The target was a peptidyl-prolyl cis-trans isomerase.

Target sequence: MPIKKGDKVKVEYTGKLENGEVFDTSEGKEPLEFEVGSGKIIKGFDDALIGMEKNQEKDISLKPEEAYGEPKEELVKKLPKDKLPQDQDPKPGMMLFMKTPDGKQFPAKIKGVDDKEVTIDLNHPLAGKTLNFNIKVVDVSS

Starting binder sequence: MKVSVYFFANDPVDALLLQKIVDEIEEEVDDPEEFYFRLKEALSKYFKKFEARYKKNDDEVTFTFYIDQ

Predicted starting complex, target first:
């Protein structure tokens, strides 16, 4: 039965950047399980599943607008240094992931550091990138 | 009890992995000490080395990890 919106699916996948670097994979883990069209995964991945069948395998390439979008300049912010852990000085080029008690979590790239402030980039790490996936449907239920 | 987690890493792909690891463990574990243990165990599967720091104040716990530093 071809996959349609509302179906519960289990998929195996490997995602690569254009340079071949794997950014995510189900290898070594349980297959990814979700309801198609529920909004729990990026739109391009979700859309690609429509019409696929159990045991079918597909290669797709998602442009930013189908994935995490283009980088936004308003997501580059300055923070006072004392808002970060004081154990070591942050350095430009470091990735910082923060999970706060109110449930917000955001990855950030440190773009600059001076005596008082750290400049951080809050864009999704994959913003602006084309994402290549291999997808295999291992189960479909309604 | 408030729990904050910080990761300092050199590769943006690692930030995505770290986010996924935190989310998976948080769904299974409410206790901060068990969360910390599970997080260290998970990190050891993906990274050859990391440094972990643990700081506790009156009502706040902070975990800081330096990945491949």
């Amino acid at each position: 039965m071809p996959i349609k919106k509302g179906d519960k699916v289990k998929v195996e996948y490997t995602g690569k950047l254009e340079n071949g670097e794997v950014f995510d994979t189900s290898e070594g883990k349980e297959p990814l399980e979700f309801e198609v069209g529920s909004g729990k995964i990026i739109k391009g991945f979700d859309d690609a599943l429509i019409g696929m069948e159990k045991n079918q395998e597909k290669d797709i390439s998602l442009k930013p607008e189908e994935a995490y979008g283009e980088p936004k300049e308003e997501l580059v912010k300055k923070l006072p240094k004392d808002k970060l852990p004081q154990d070591q000085d942050p350095k430009p080029g470091m990735m910082l992931f923060m999970k706060t008690p109110d449930g917000k979590q955001f990855p950030a790239k440190i773009k600059g550091v001076d005596d008082k402030e750290v400049t951080i980039d809050l864009n999704h790490p994959l913003a602006g990138k084309t994402l290549n996936f291999n997808i295999k449907v291992v189960d479909v239920s309604s | 009890m408030k729990v904050s987690v910080y990761f300092f890493a050199n590769d943006p792909v690692d930030a995505l992995l770290l986010q996924k690891i935190v989310d998976e463990i948080e769904e299974e574990v409410d206790d901060p000490e068990e969360f910390y243990f599970r997080l260290k165990e998970a990190l050891s599967k993906y990274f050859k080395k990391f440094e972990a720091r643990y700081k506790k104040n009156d009502d706040e716990v902070t975990f800081t990890f330096y990945i491949d530093q």

All structures and binding outcomes here were predicted by a model, and none was measured experimentally.

The first mutant changed binder Lys2 to Arg, in the first strand, where the lysine lay against target Pro101. Its rank was about the same, and the starting design was kept. Arginine met the same proline, suggesting that either long, basic side chain served.

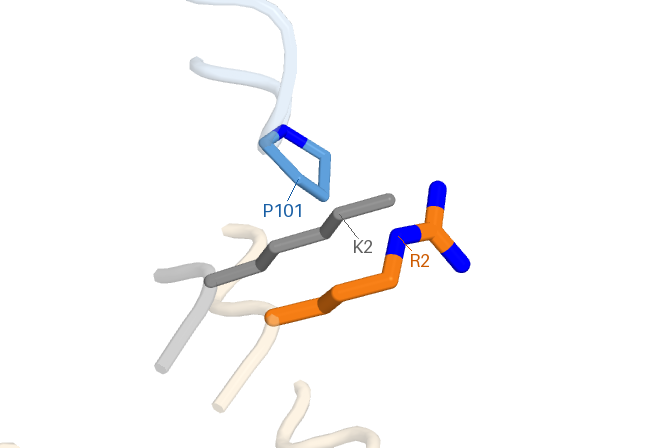
Lys2 to Arg beside target Pro101, with the old side chain gray, the new one orange and the target blue. The close-ups each come from a single predicted structure, whose polar contacts are dashed; some don't hold up in repeat predictions, and the text doesn't count them.

Binder Val22, a helix residue resting on target Phe97, was changed to Ala. Predicted affinity was lower, and the mutation was dropped. The model could not place this binder reliably; alanine may have been too small to cover the aromatic ring from there.

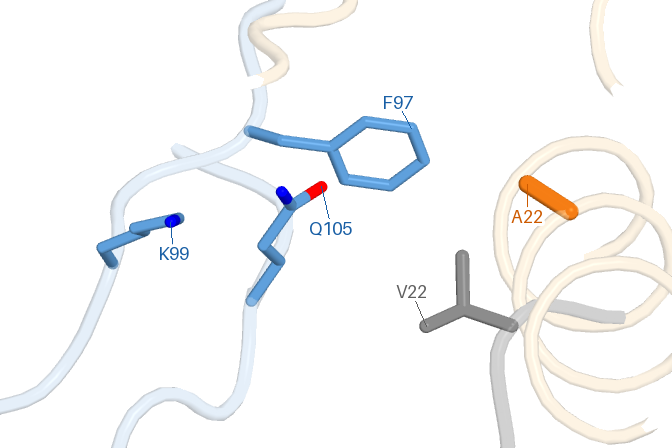
Val22 to Ala, with target Phe97, Lys99 and Gln105.

Phe7 to Tyr was paired with Asp23 to Asn. Binder Phe7 touched target Phe97 and shared a backbone hydrogen bond with it, while Asp23 hydrogen-bonded to target Gln105. The pair ranked worse and was set aside. No dependable pose emerged, and this mutant alone could not separate the two effects.

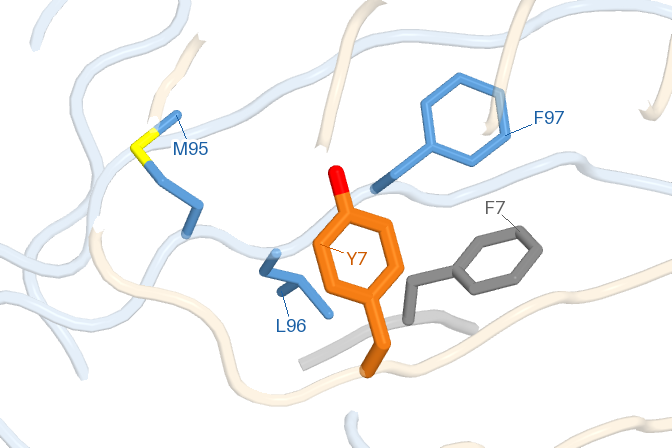
Phe7 to Tyr laid onto the earlier pose, with target Met95, Leu96 and Phe97.

The next mutant combined Ser4 to Thr, Ala9 to Val and Ala15 to Val. Binder Ser4 grazed target Lys99 and Pro101, Ala9 made a backbone hydrogen bond with target Met95, and Ala15 leaned on that methionine from the helix. It ranked better and became the best design so far. Thr4 stayed peripheral, Val9 added side-chain contact with target Met95, and Val15 reached target Met95, Phe97, Pro107 and Pro125. Binder Val3 gained a backbone hydrogen bond to target Lys99, and binder Leu16 and Leu18 met target Phe23 and Phe97, respectively. The valines probably filled hydrophobic space, though no mutation was tested alone.

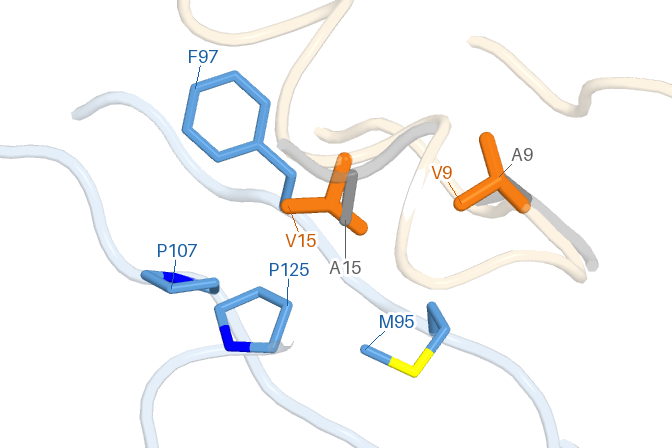
Ala15 to Val and Ala9 to Val, with target Met95, Phe97, Pro107 and Pro125.

On that background came Tyr6 to Phe and Leu18 to Ala. Binder Tyr6 hydrogen-bonded to the backbone of target Lys83 and touched target Pro85, Leu96 and Met98; binder Leu18 lay on target Phe97. Predicted affinity was higher, and both mutations were carried forward. Phe6 sat against target Leu84, Pro85 and Met98, and Ala18 still reached Phe97. Binder Pro12 gained target Pro125 and binder Gln19 hydrogen-bonded to target Gln105, while binder Val15 and Leu16 lost target Met95 and Phe23, respectively. The tyrosine hydroxyl seemed dispensable, and the helix may have settled differently, but the credit could not be divided.

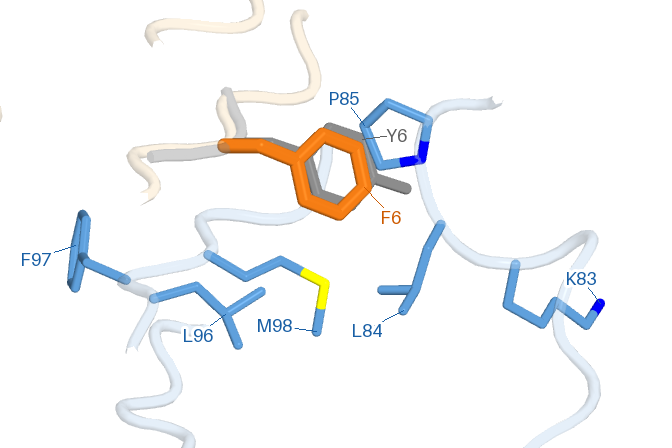
Tyr6 to Phe, with target Lys83, Leu84, Pro85, Leu96 and Met98.

Three helix mutations followed: Lys20 to Tyr, Val22 to Leu and Asp23 to Thr. Binder Lys20 lay near the like charge of target Lys29, Val22 touched target Phe97, and Asp23 bonded to target Gln105. The mutant ranked far worse than the best design so far and was discarded. Its placement was uncertain. Added bulk or a lost polar contact may have outweighed any relief of charge repulsion.

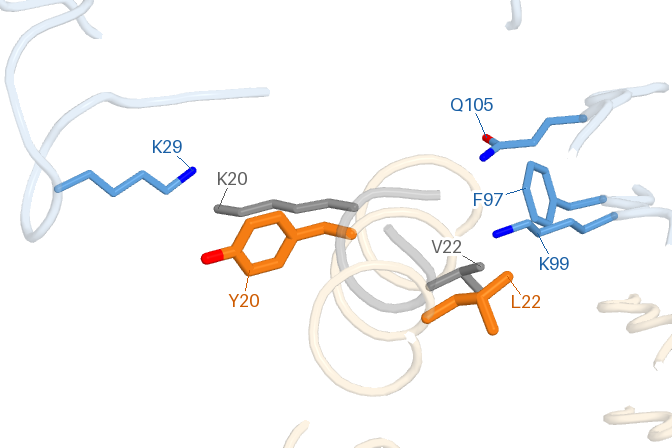
Val22 to Leu and Lys20 to Tyr, with target Lys29, Phe97, Lys99 and Gln105.

Val9 to Ile and Val22 to Ile enlarged two binder residues that touched target Met95 and Phe97, respectively. This was expected to be a much weaker binder, so both valines stayed. Ile22 still met Phe97, but Ile9 kept only its backbone bond to Met95. Binder Pro12 also lost that methionine as Val15 regained it, and binder Val5 lost its packing against target Lys99. At least one site seemed to lack room for an extra carbon.

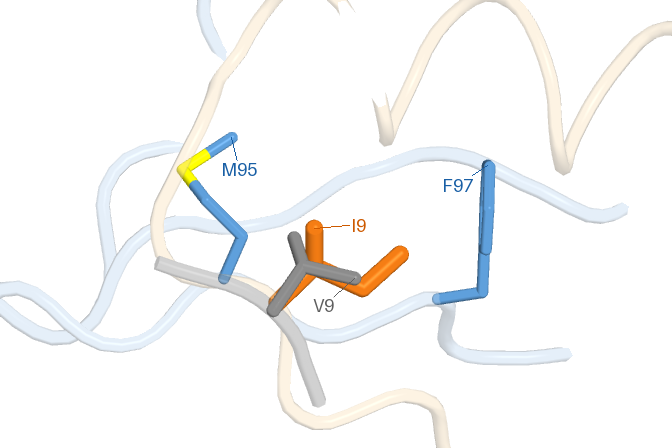
Val9 to Ile, with target Met95 and Phe97.

Gln19 to Ile replaced a binder residue that both lay on target Phe97 and hydrogen-bonded to target Gln105. Predicted affinity was far lower, and glutamine was retained. Isoleucine kept the ring contact but could not form the hydrogen bond. Among other shifts, binder Ala18 lost target Phe97. The position probably needed a polar tip as well as a packing surface.

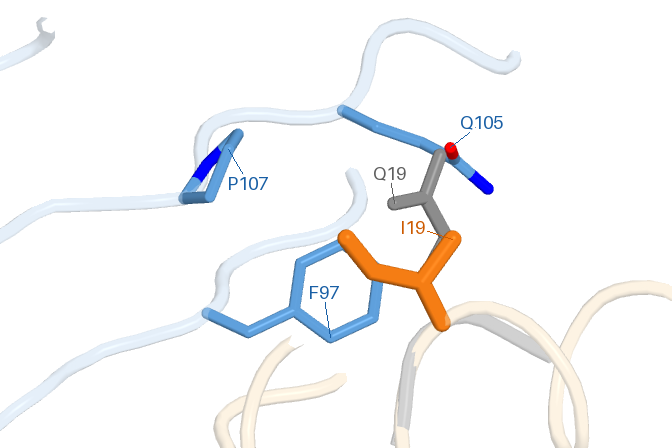
Gln19 to Ile, with target Phe97, Gln105 and Pro107.

Phe7 to Tyr was then made alone, at the strand position that met target Phe97 through both backbone and side chain. It ranked far worse and was not kept. The model found no reliable pose. The only addition was a hydroxyl, which may have been costly to bury in nonpolar surroundings.

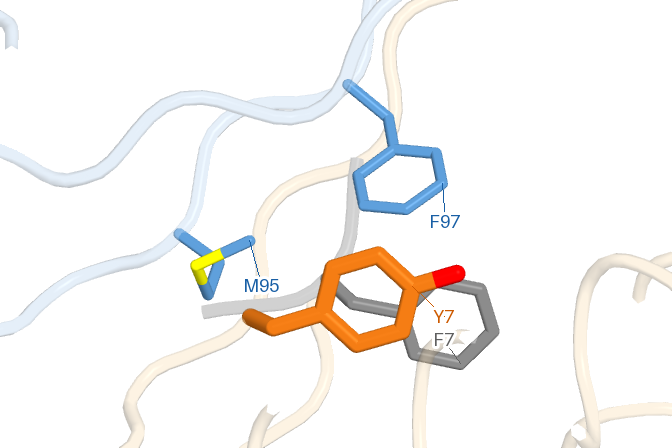
Phe7 to Tyr, with target Met95 and Phe97.

Another mutant joined Phe6 to Tyr with Phe7 to Gly. Binder Phe6 had touched target Leu84, Pro85 and Met98, and Phe7 had paired with target Phe97. A much weaker binder was predicted, and neither mutation was adopted. Tyr6 retained only Pro85, while Gly7 lost the backbone bond and merely brushed target Met95. Flexible glycine plausibly loosened the strand, although its effect was not isolated.

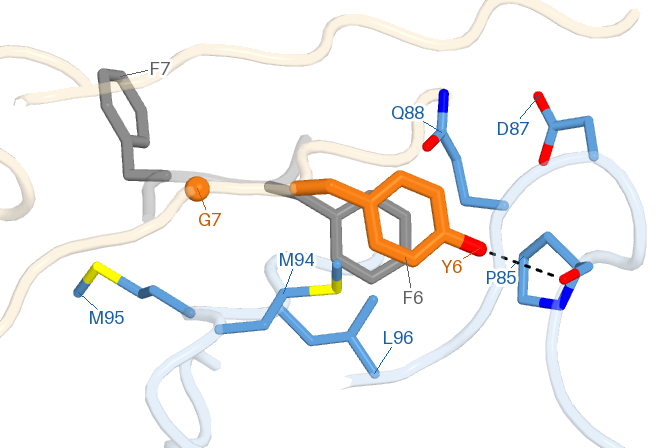
Phe6 to Tyr and Phe7 to Gly, with the old binder laid onto the new pose near target Pro85, Met94, Met95 and Leu96.

Ala18 to Asn and Asp23 to Leu altered the binder's helix contacts with target Phe97 and Gln105, respectively. The result ranked far worse, leaving the best design so far unchanged. There was no trustworthy pose to inspect. An amide beside an aromatic ring, or a hydrocarbon replacing a hydrogen-bond partner, could each have been a mismatch.

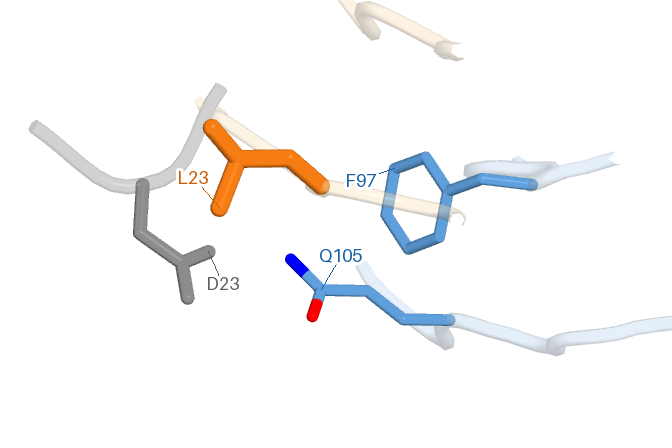
Asp23 to Leu laid onto the earlier pose, with target Phe97 and Gln105.

Leu16 to Met changed a binder helix residue nestled against target Pro125 and Leu126. Predicted affinity fell sharply, so leucine stayed. Methionine touched the same two residues; elsewhere, binder Val22 replaced Val5 in packing against target Lys99, among other small shifts. The contacts did not explain so large a drop.

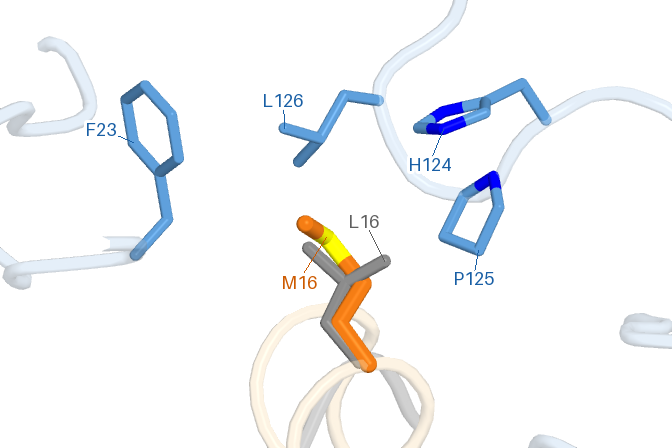
Leu16 to Met, with target Phe23, His124, Pro125 and Leu126.

Phe7 to Ile removed the binder ring that lay against target Phe97, beside their shared backbone hydrogen bond. This mutant ranked better and became the best design so far. Ile7 kept the backbone bond without the side-chain contact, and binder Val13 gained target Leu17. The ring was apparently unnecessary. A nonpolar, beta-branched residue may have supported the strand while avoiding tyrosine's hydroxyl and glycine's flexibility.

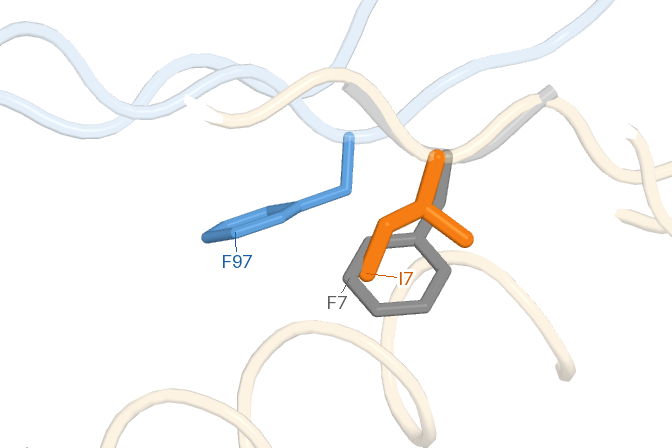
Phe7 to Ile, with target Phe97.

Val13 to Ile, Leu16 to Tyr and Glu51 to Gly came together. Binder Val13 touched target Leu17, Glu21 and Phe23; binder Leu16 touched target His124, Pro125 and Leu126; and Glu51, in the binder's second strand, hydrogen-bonded to target Gln88. Predicted affinity was much lower, and all three were dropped. Ile13 only skimmed Phe23, Tyr16 traded Leu126 for target Pro107, and Gly51 made no lasting contact. Larger side chains may have displaced the helix, and the lost hydrogen bond may also have mattered.

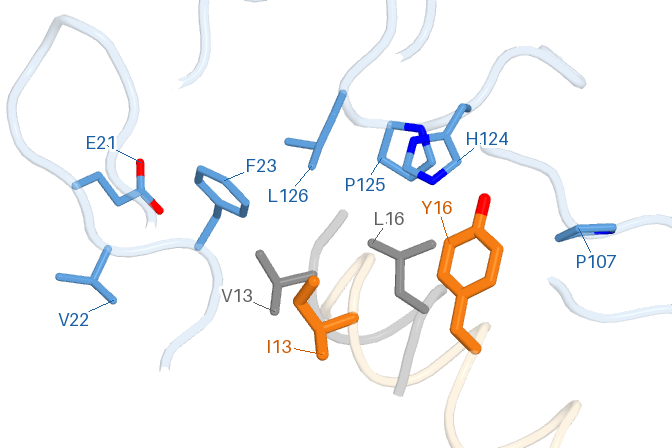
Leu16 to Tyr and Val13 to Ile, with target Glu21, Phe23, Pro107, His124, Pro125 and Leu126.

Ile7 to Tyr was combined with Asn10 to Phe and Glu51 to His. Binder Ile7 paired with the backbone of target Phe97, loop residue Asn10 scarcely reached target Met95, and Glu51 bonded to target Gln88. The combination ranked far worse and was rejected. It could not be placed with confidence, as with every mutant carrying Tyr7, which made that residue the likeliest cause.

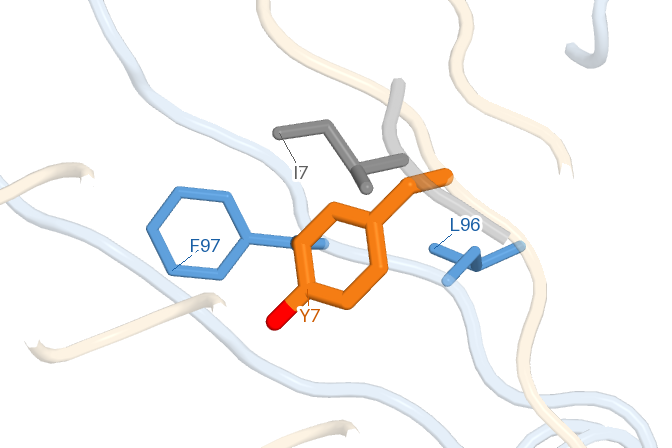
Ile7 to Tyr, with target Leu96 and Phe97.

Lys20 to Arg and Asp23 to Asn changed the binder residues near target Lys29 and bonded to target Gln105, respectively. Predicted affinity was essentially unchanged, and the best design so far stood. Arg20 still faced a like charge and Asn23 kept the hydrogen bond, suggesting that position 23 did not need a negative charge.

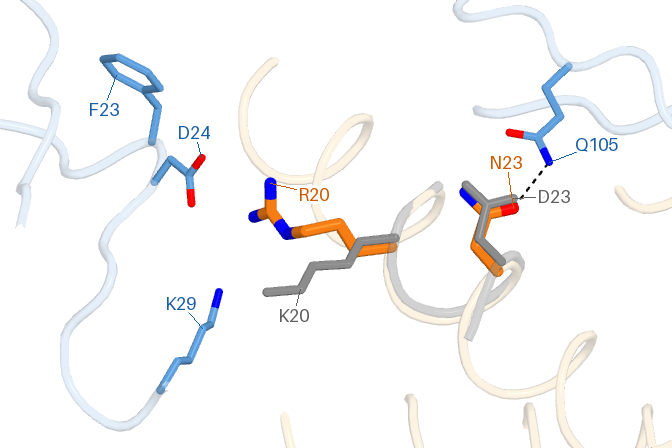
Lys20 to Arg and Asp23 to Asn, with target Phe23, Asp24, Lys29 and Gln105.

The best design overall carried Ser4 to Thr, Tyr6 to Phe, Phe7 to Ile, Ala9 to Val, Ala15 to Val and Leu18 to Ala. It ranked far better than the start, and its interface was predicted with confidence.

Final binder sequence: MKVTVFIFVNDPVDVLLAQKIVDEIEEEVDDPEEFYFRLKEALSKYFKKFEARYKKNDDEVTFTFYIDQ

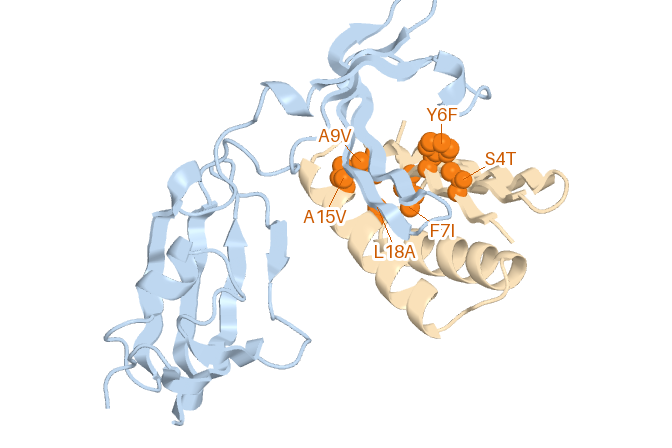
The whole final complex, with the target pale blue, the binder pale orange and side chains that differ from the start as orange spheres.

The predictions favored a binder strand whose residues 5, 7 and 9 paired with the backbone of target Lys99, Phe97 and Met95. Nonpolar side chains suited this strand: Phe at 6 and 8 around target Pro85, Ile at 7 and Val at 9. On the binder helix, they favored closely fitting hydrophobic residues, with Val13 by target Phe23, Leu16 by target Pro125 and Leu126, and Val15, Ala18 and Val22 around target Phe97. Support for binder Phe6, Val9, Val15 and Ala18 came only from combined mutations, and Phe8 was never varied. Target Gln105 was best served by polar partners, Gln at binder position 19 and Asp or Asn at 23.

The clearest things to avoid in the binder were Tyr at 7, Met at 16, Ile at 19 and Ala at 22, each of which lowered predicted affinity alone. Combinations that put Gly at 7, or side chains larger than valine at 9, 13 or 22, also ranked far worse. The predictions thus favored nonpolar side chains of a fitting size and shape over simply adding hydrophobic bulk.